# Designing a minibinder for the ribonuclease P protein

The target is the protein component of ribonuclease P from Gammaproteobacteria, part of the enzyme that trims precursor tRNAs. The binder is an 87-residue helical miniprotein.

Target sequence: MAGATAEAQGFPRTARLTQSRDFRAVFADARRHGDRHFTILVGHGCGETARLGLAVSKRAAPRSVDRSRLKRLIRERFRHHLTRLPVVDVVVMVRPIARQCDNPTLIRSLDKLWQRISGPCESS

Starting binder: QNDIYYIIIIIVEVIFNEAGLSEEAEEIVRMIKEGAKSSDNSLESVRRVLEEAFKEVGLEGSEEYEEVLDWLEELFKMLEEEEEQEQ

Co-folded model of the target and the binder:
């Protein structure tokens, strides 16, 4: 058997929120999660898997390399939780302070937030 | 389709609660809701509603205000991308 599907192991385009109507739908009825580094808005999904949208402020990522670093981290952690997430659409908003944080700190932050969205007892 | 004010209210609440400015956030949100009743959804109108609200609470020019404006700009970019694709 081939390994896990692209949806289970990769980050396919169908798991991405890129259209304004998708973002509007999330914002219209979102549940809010967050910490000092990230705000995650969770809306009802309409596909087969959870989908991820990224919003990175200029203050959080003034250079394109900063933006790429943050997006890559967020996508990697989302992918690791994807099979446990409900079918929801999520928008991750990166707060400015995240720029000053190292990867281990951001990873711990993201993993806790994803766990809350997935359910309180699924990992640790 | 007129959800832009609702979205910016969420953003204000997120930013201000994290800053410990919950009372200011409540007042700003109230004023945004009131201003939205007489304003359209253009970037200019939303920006003016925000400016008036932040002036009233004395936070125009604050870090929190600037962050809200940054998010407003990002939000409009995301929404404008769909309109461009539909043409």
């Amino acid at each position: 058997m081939a390994g896990a599907t692209a949806e289970a192991q990769g980050f396919p385009r169908t798991a991405r929120l890129t259209q304004s109507r998708d973002f509007r739908a999330v914002f219209a009825d979102a549940r809010r999660h967050g910490d000092r580094h990230f705000t995650i808005l969770v809306g009802h999904g309409c596909g087969e898997t959870a989908r991820l949208g990224l919003a990175v402020s200029k203050r959080a990522a003034p250079r394109s390399v900063d933006r790429s670093r943050l997006k890559r981290l967020i996508r990697e952690r989302f992918r690791h939780h994807l099979t446990r997430l409900p079918v929801v659409d999520v928008v991750v908003m990166v707060r400015p302070i995240a720029r000053q944080c190292d990867n281990p700190t951001l990873i711990r932050s993201l993993d806790k937030l994803w766990q809350r969205i997935s359910g309180p007892c699924e990992s640790s | 389709q007129n959800d832009i004010y609702y979205i910016i209210i969420i953003i204000v609440e997120v930013i201000f609660n994290e800053a410990g400015l919950s009372e200011e956030a409540e007042e700003i949100v109230r004023m945004i809701k009131e201003g939205a009743k007489s304003s359209d959804n253009s970037l200019e109108s939303v920006r003016r509603v925000l400016e008036e609200a932040f002036k009233e609470v004395g936070l125009e020019g604050s870090e929190e205000y600037e962050e809200v404006l940054d998010w407003l700009e990002e939000l409009f970019k995301m929404l404008e991308e769909e309109e461009e694709q539909e043409q």

The site combines a hydrophobic patch, including target Phe23, Phe27, Ala55 and Met93, with a basic rim that includes Arg32, Lys58, Arg67 and Arg95. The starting binder meets it mainly with helices 1 and 4, and a C-terminal tail follows helix 4. All structures and outcomes here are computed predictions, with nothing measured in the laboratory.

## The tail and helix 4

The first variant, Q85A, leaves predicted affinity essentially unchanged. Neither glutamine nor alanine at this tail position keeps a lasting contact with the target, so shortening the side chain appears to cost little. The starting design remains the running best.

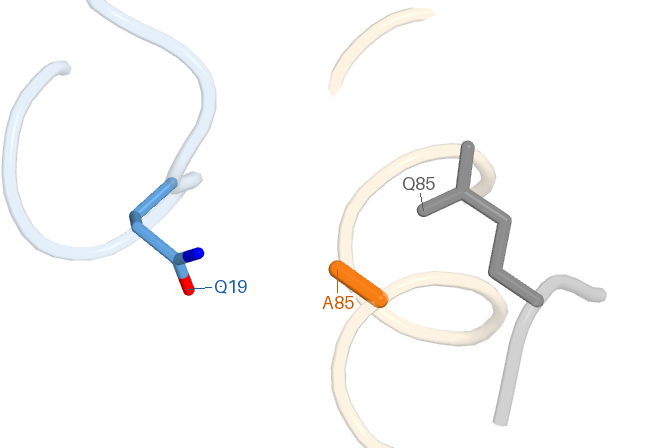
Q85A near target Gln19, with the old binder overlaid on the new pose, the old side chain gray, the new one orange and target residues blue. Only one of the repeated predictions is pictured each time, with dashes for its possible hydrogen bonds; the text follows the consensus of the predictions, so the two can differ.

With M78L and L79V, predicted affinity rises. Both sit late in helix 4. Leu78 keeps methionine's contact with target Phe23 and also reaches Ala55. Val79 still lies against target Arg24, adds Phe27, and hydrogen-bonds to Ser20 through its backbone where leucine simply rested against it. The branched pair may fit the hydrophobic patch more closely, though their contributions cannot be separated and contacts also shift elsewhere. Both are carried forward.

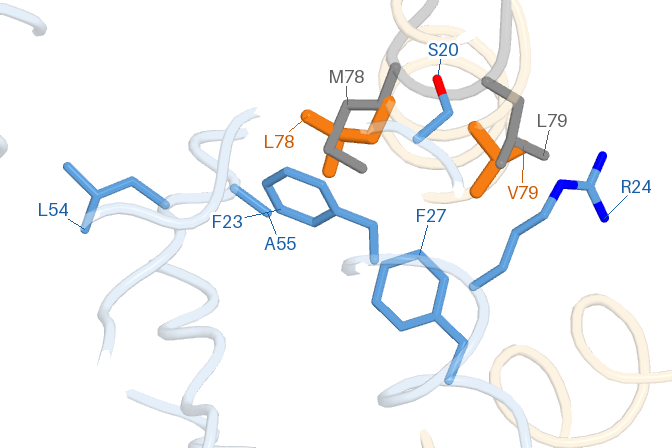
M78L and L79V with target Ser20, Phe23, Arg24, Phe27 and Ala55.

Combining E67S with E74R makes predicted affinity fall sharply, and the binder can no longer be placed reliably. In the running best, Glu67 forms a salt bridge with target Arg95, while Glu74 lies against Ala55 and Val56 and hydrogen-bonds to the Val56 backbone. Removing both acids and adding a positive charge probably suits this basic surface poorly.

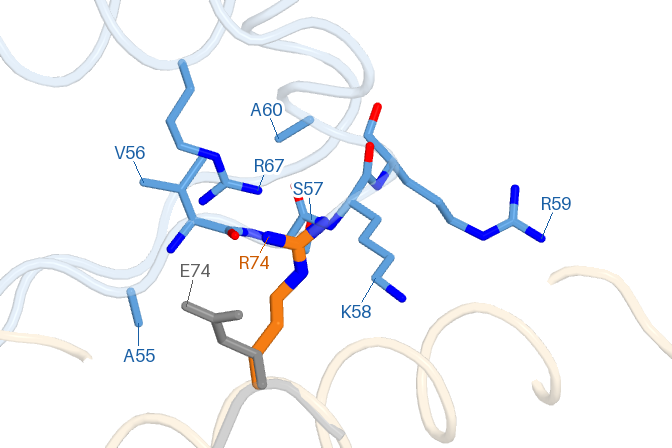
E74R, overlaid on the earlier design's pose, with target Ala55, Val56, Ser57 and Arg67.

## Helix 1 and the basic rim

The helix 1 substitutions I9F and I10L raise predicted affinity and join the running best. Position 9 has no lasting target contact with either side chain. Ile10 rested against target Arg32, whereas Leu10 only grazes Arg32 and Phe27. These contacts do not explain the gain, which might come from packing within the binder.

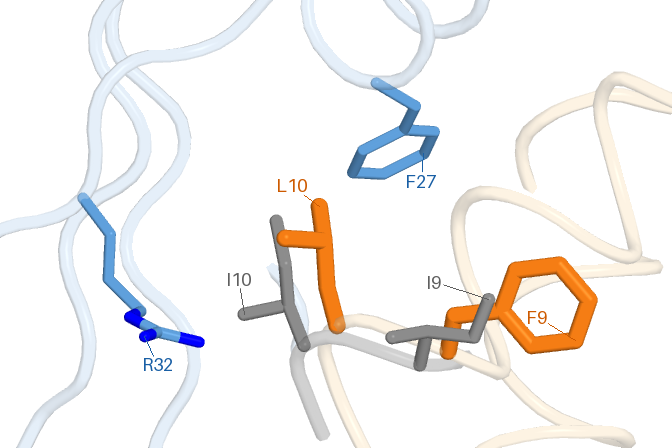
I9F and I10L with target Phe27 and Arg32.

Predicted affinity falls steeply for E13M with E74M, and no dependable binding mode emerges. Binder Glu13 was only brushing target Arg32, but Glu74 lay against Ala55 and Val56 and formed a salt bridge with Arg67. Methionine offers similar length without the charge, so the lost pairing at position 74 is the likelier cause, although both substitutions remove an acid.

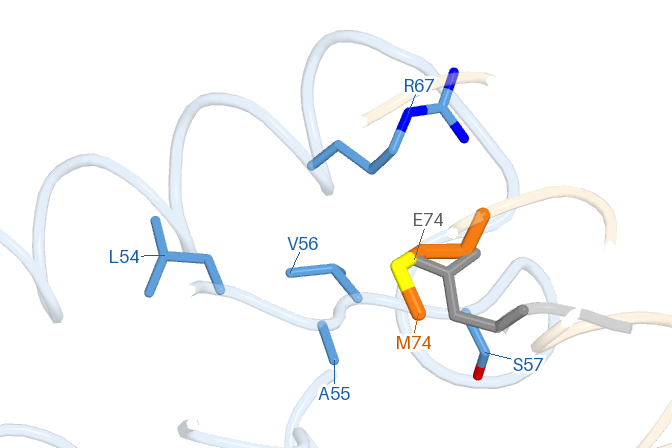
E74M with target Ala55, Val56 and Arg67.

D70S, made alone, brings a large fall in predicted affinity and leaves the binder's placement uncertain. Asp70 of helix 4 nestles against the target's Ser57–Arg59 segment, hydrogen-bonding to Ser57 and to the backbone of Lys58 and Arg59. Serine is shorter and uncharged, and in this sequence context it apparently cannot make up for those bonds.

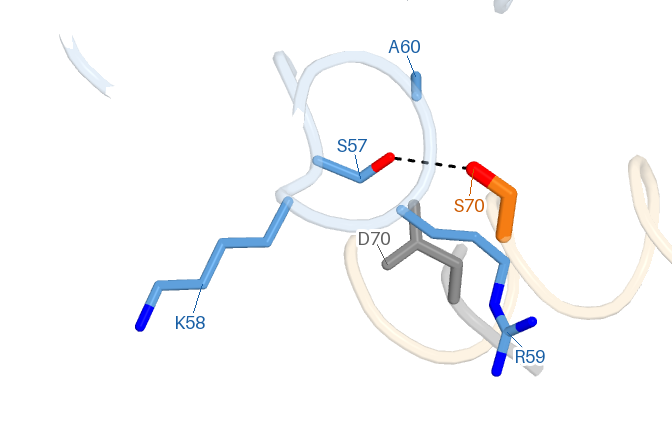
D70S with target Ser57, Lys58 and Arg59.

For E67G with E74K, predicted affinity again falls far, with no trustworthy complex. The binder gives up the salt bridges from Glu67 to target Arg95 and from Glu74 to target Arg67. Lysine would bring like charges together and glycine tends to destabilize a helix, so either substitution could contribute.

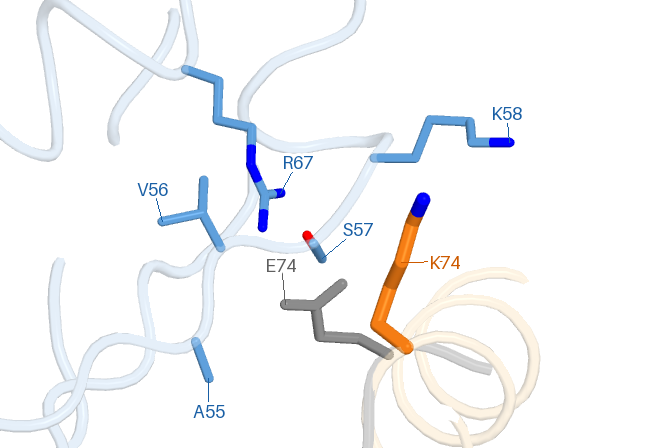
E74K, overlaid on the earlier design's pose, with target Ala55, Val56 and Arg67.

## The edges of the interface

A variant carrying Y6N, E81G, E84A and Q85E holds predicted affinity about level and is not adopted. Asn6 loses tyrosine's contact with target Ala28. In the tail, Gly81 still skims target Ser20, and Ala84 drops a faint contact with Thr18. Gln85, which in the running best lies against target Thr18 and Phe23 and shares a backbone hydrogen bond with Thr18, becomes a glutamate that just brushes Arg16. These contacts may matter little, or gains elsewhere may offset them, including a salt bridge from binder Glu18 to target Arg95.

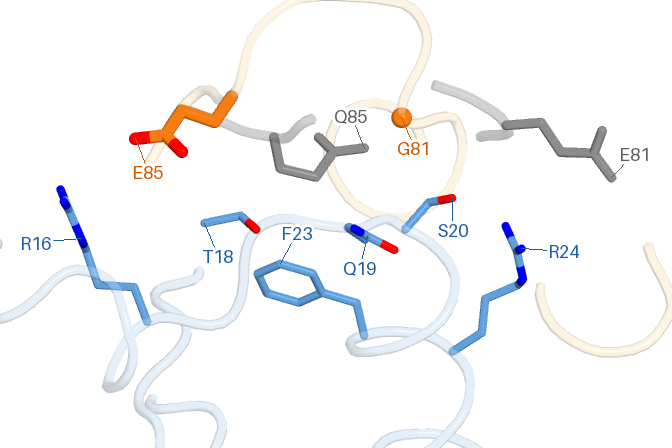
Q85E and E81G with target Arg16, Thr18, Ser20 and Phe23.

Predicted affinity falls when E82Y and E84Y enter the tail. The glutamates had only glancing contacts with target Ser20 and Thr18, and neither tyrosine settles on the target. The rings therefore add no lasting packing, while the binder loses negative charge that may help it near a basic protein.

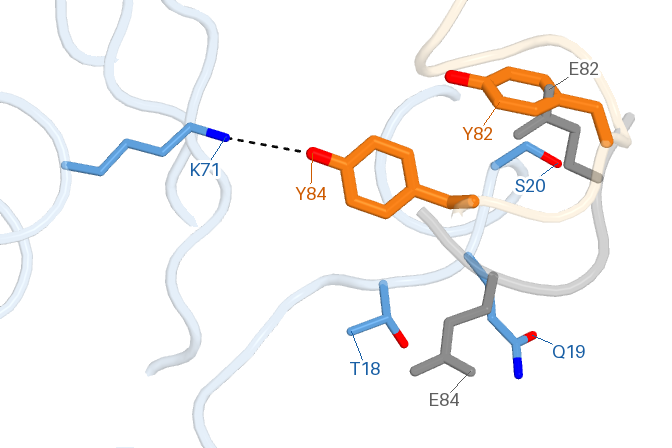
E82Y and E84Y with target Thr18 and Ser20.

## The central patch and its surroundings

W71N together with L75F sends predicted affinity far down, and the binder finds no convincing position. Its Trp71 spans target Ala55, Ser57, Met93 and Val94, while Leu75 rests on Phe27. A small, polar asparagine cannot cover the same surface as an indole ring, and phenylalanine may crowd position 75. The pair does not reveal which matters more.

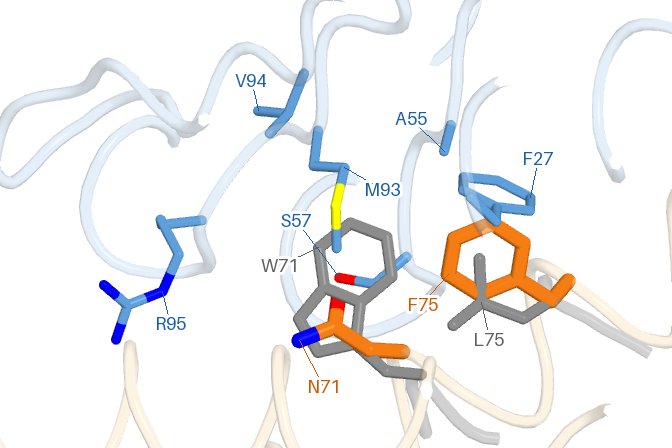
W71N and L75F, overlaid on the earlier design's pose, with target Phe27, Ala55, Met93 and Val94.

The combination of Y6F, W71Q, Q85V and Q87W lowers predicted affinity. Gln71 keeps contact with target Met93 and hydrogen-bonds to Thr39, but loses Ala55, Ser57 and Val94, and binder Glu74 loses its salt bridge to target Arg67. Phe6 extends to target Phe27 and Asp29, and Val85 preserves glutamine's contacts. Trp87 trades glutamine's hydrogen bonds for packing against target Phe11, Arg16, Leu52, Leu54 and Arg75. A plausible reading is that extra contact at the edges cannot repay what is lost in the center.

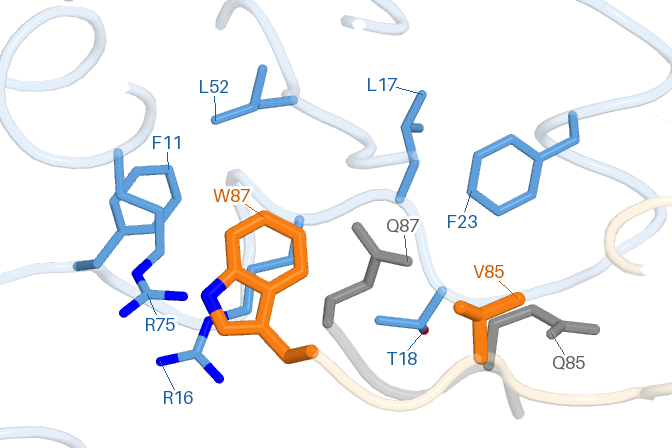
Q87W and Q85V with target Phe11, Arg16, Thr18, Phe23, Leu52 and Arg75.

Pairing I15E with E74V produces a steep fall in predicted affinity and no reliable placement. Binder Ile15 was only just in reach of target Arg95. Valine at 74 is hydrophobic enough for target Ala55 and Val56, but cannot pair with Arg67 and is a poor helix former. The net charge is unchanged, which suggests that an acid's location matters, although Glu15 could be disruptive in its own right.

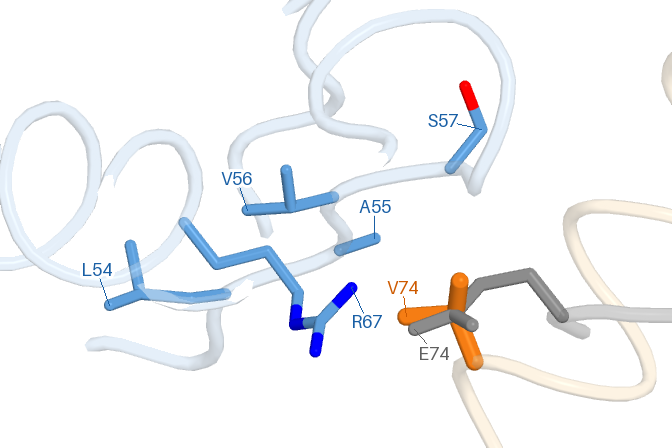
E74V with target Ala55, Val56 and Arg67.

With V14I and E81G, predicted affinity rises, giving a new running best. Ile14 in helix 1 stays against target Arg32 but drops valine's contact with Arg95. Gly81 replaces faint contacts with a backbone hydrogen bond to target Ser20, perhaps helped by its flexibility. Binder Glu18 also pairs with target Arg95, and Glu74 bonds to the Val56 backbone. Both of those contacts appeared in the earlier variant containing E81G without a net gain, so the credit cannot be assigned.

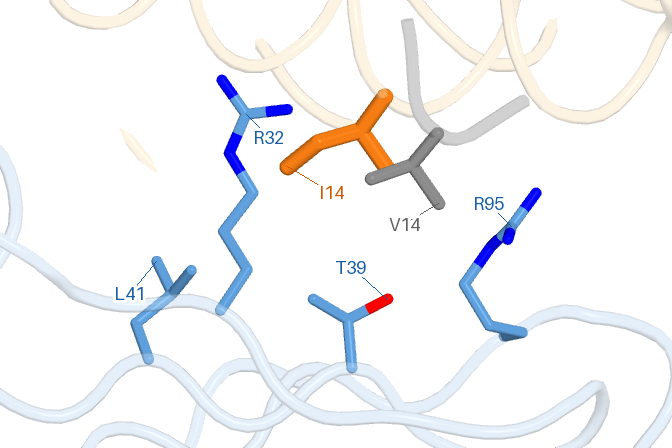
V14I with target Arg32, Thr39, Leu41 and Arg95.

## Helix 4 and its neighbors

Predicted affinity falls for the variant with I15F, L78F, V79F and E80D. Phe15 leans more fully on target Arg95, while Asp80 loses a slight contact with Ser20. Phe78 reaches target Phe27 but gives up Ala55 and the backbone hydrogen bond to Ser20, and Phe79 loses valine's contact with Phe23. Aromatic rings may be too bulky for the close fit that leucine and valine achieve.

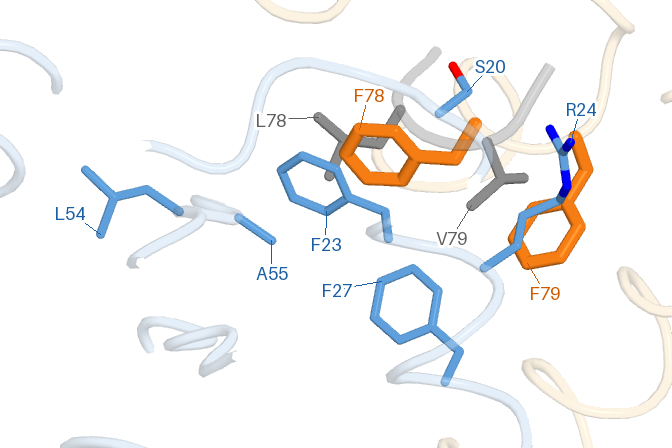
L78F and V79F with target Ser20, Phe23, Arg24, Phe27 and Ala55.

E67Y with L78Y causes a large fall in predicted affinity. Tyr67 lies against target Arg59 and Pro96 but cannot keep glutamate's salt bridge to Arg95. Tyr78 retains target Ser20 and Phe23 and, like phenylalanine before it, loses Ala55. Binder Glu74 also loses its bond to the target Val56 backbone. The missing charge and the looser fit may both contribute.

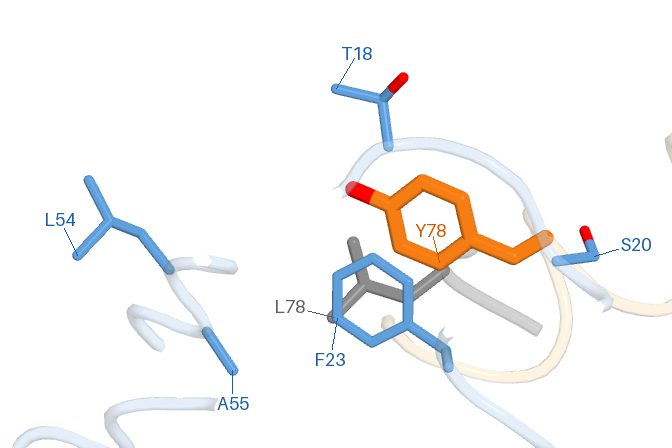
L78Y with target Ser20, Phe23 and Ala55.

Introducing D70P and G81P cuts predicted affinity heavily, leaving no credible bound arrangement. Proline at 70 removes the side-chain hydrogen bonds to target Ser57–Arg59 and is likely to distort helix 4. At 81, it stiffens the backbone that was bonding to target Ser20. Either could account for the result.

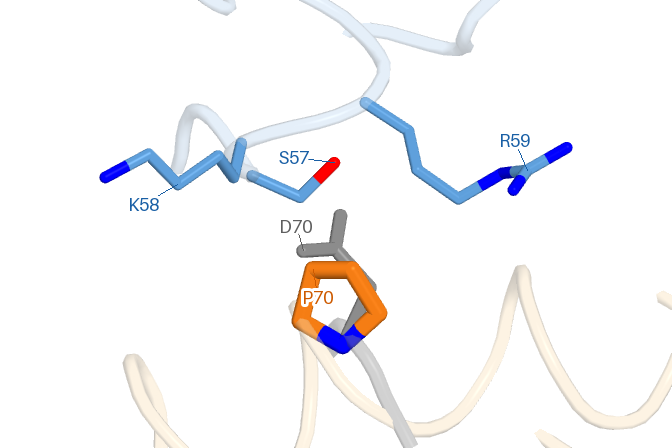
D70P, overlaid on the earlier design's pose, with target Ser57, Lys58 and Arg59.

L75M on its own raises predicted affinity and is carried forward. Met75 keeps leucine's contact with target Phe27 and also reaches Met93. Its longer, flexible side chain probably adapts better to the hydrophobic surface between them.

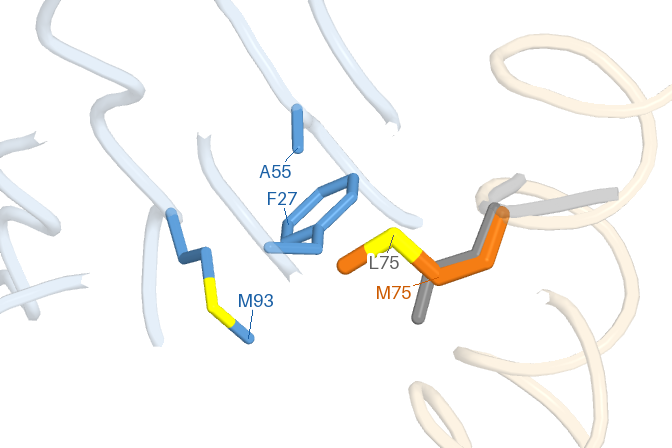
L75M with target Phe27, Ala55 and Met93.

Predicted affinity rises with Y6N, E13R, N17E and D70S, and this variant becomes the running best. Asn6 gives up tyrosine's contacts with target Phe27 and Ala28. The salt bridge to target Arg32 moves one turn along helix 1, from Glu13 to Glu17, leaving Arg13 at the fringe. Ser70 rests against target Arg59 without aspartate's hydrogen bonds. Meanwhile, binder Ile14 gains target Thr39 and Trp71 gains Val56, although Met75 loses Met93 and Leu10 loses Arg32. D70S alone was very costly in an earlier background, so the accompanying or intervening substitutions presumably compensate, but the contacts do not show how.

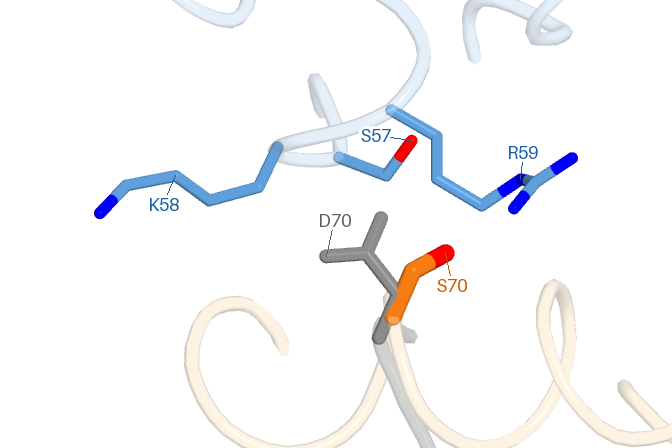
D70S with target Ser57, Lys58 and Arg59.

## The resulting complex

That last variant is the best overall, with a confidently modelled interface and predicted affinity far above the start. It carries Y6N, I9F, I10L, E13R, V14I, N17E, D70S, L75M, M78L, L79V and E81G.

Final binder: QNDIYNIIFLIVRIIFEEAGLSEEAEEIVRMIKEGAKSSDNSLESVRRVLEEAFKEVGLEGSEEYEEVLSWLEEMFKLVEGEEEQEQ

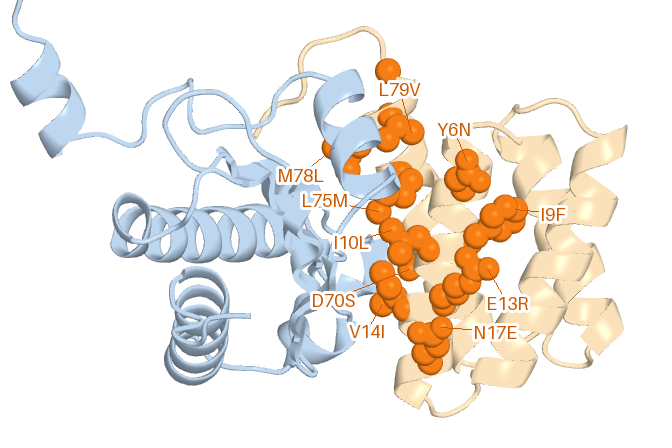
The whole final complex, with the target pale blue, the binder pale orange and side chains that differ from the start as orange spheres.

## What the target asks of a binder

The predictions favor a hydrophobic face on helix 4, flanked by acids. Binder position 71 suits tryptophan, which covers target Ala55–Ser57, Met93 and Val94. Methionine at 75, leucine at 78 and valine at 79 complete that face against target Phe23 and Phe27. Methionine is the only gain traced to a single substitution.

Among the acids, binder Glu74 pairs with target Arg67 and the Val56 backbone, and Glu67 pairs with Arg95. Every variant replacing either has far lower predicted affinity, though each also carries another substitution. Helix 1 supplies Ile14 against target Arg32, Thr39 and Met93, with Glu17 and Glu18 placed to meet Arg32 and Arg95. Position 70 depends on context: aspartate is favored over serine in an earlier background, yet serine is accommodated in the final one.

In the tail, the favored design has glycine at 81 and relies largely on backbone hydrogen bonds, including those to target Thr18 and Ser20. The predictions argue against neutral or positive residues at 67 and 74, smaller polar residues at 71, aromatic rings at 78 and 79, proline within helix 4, and trading the tail's acids for tyrosines that find no partner.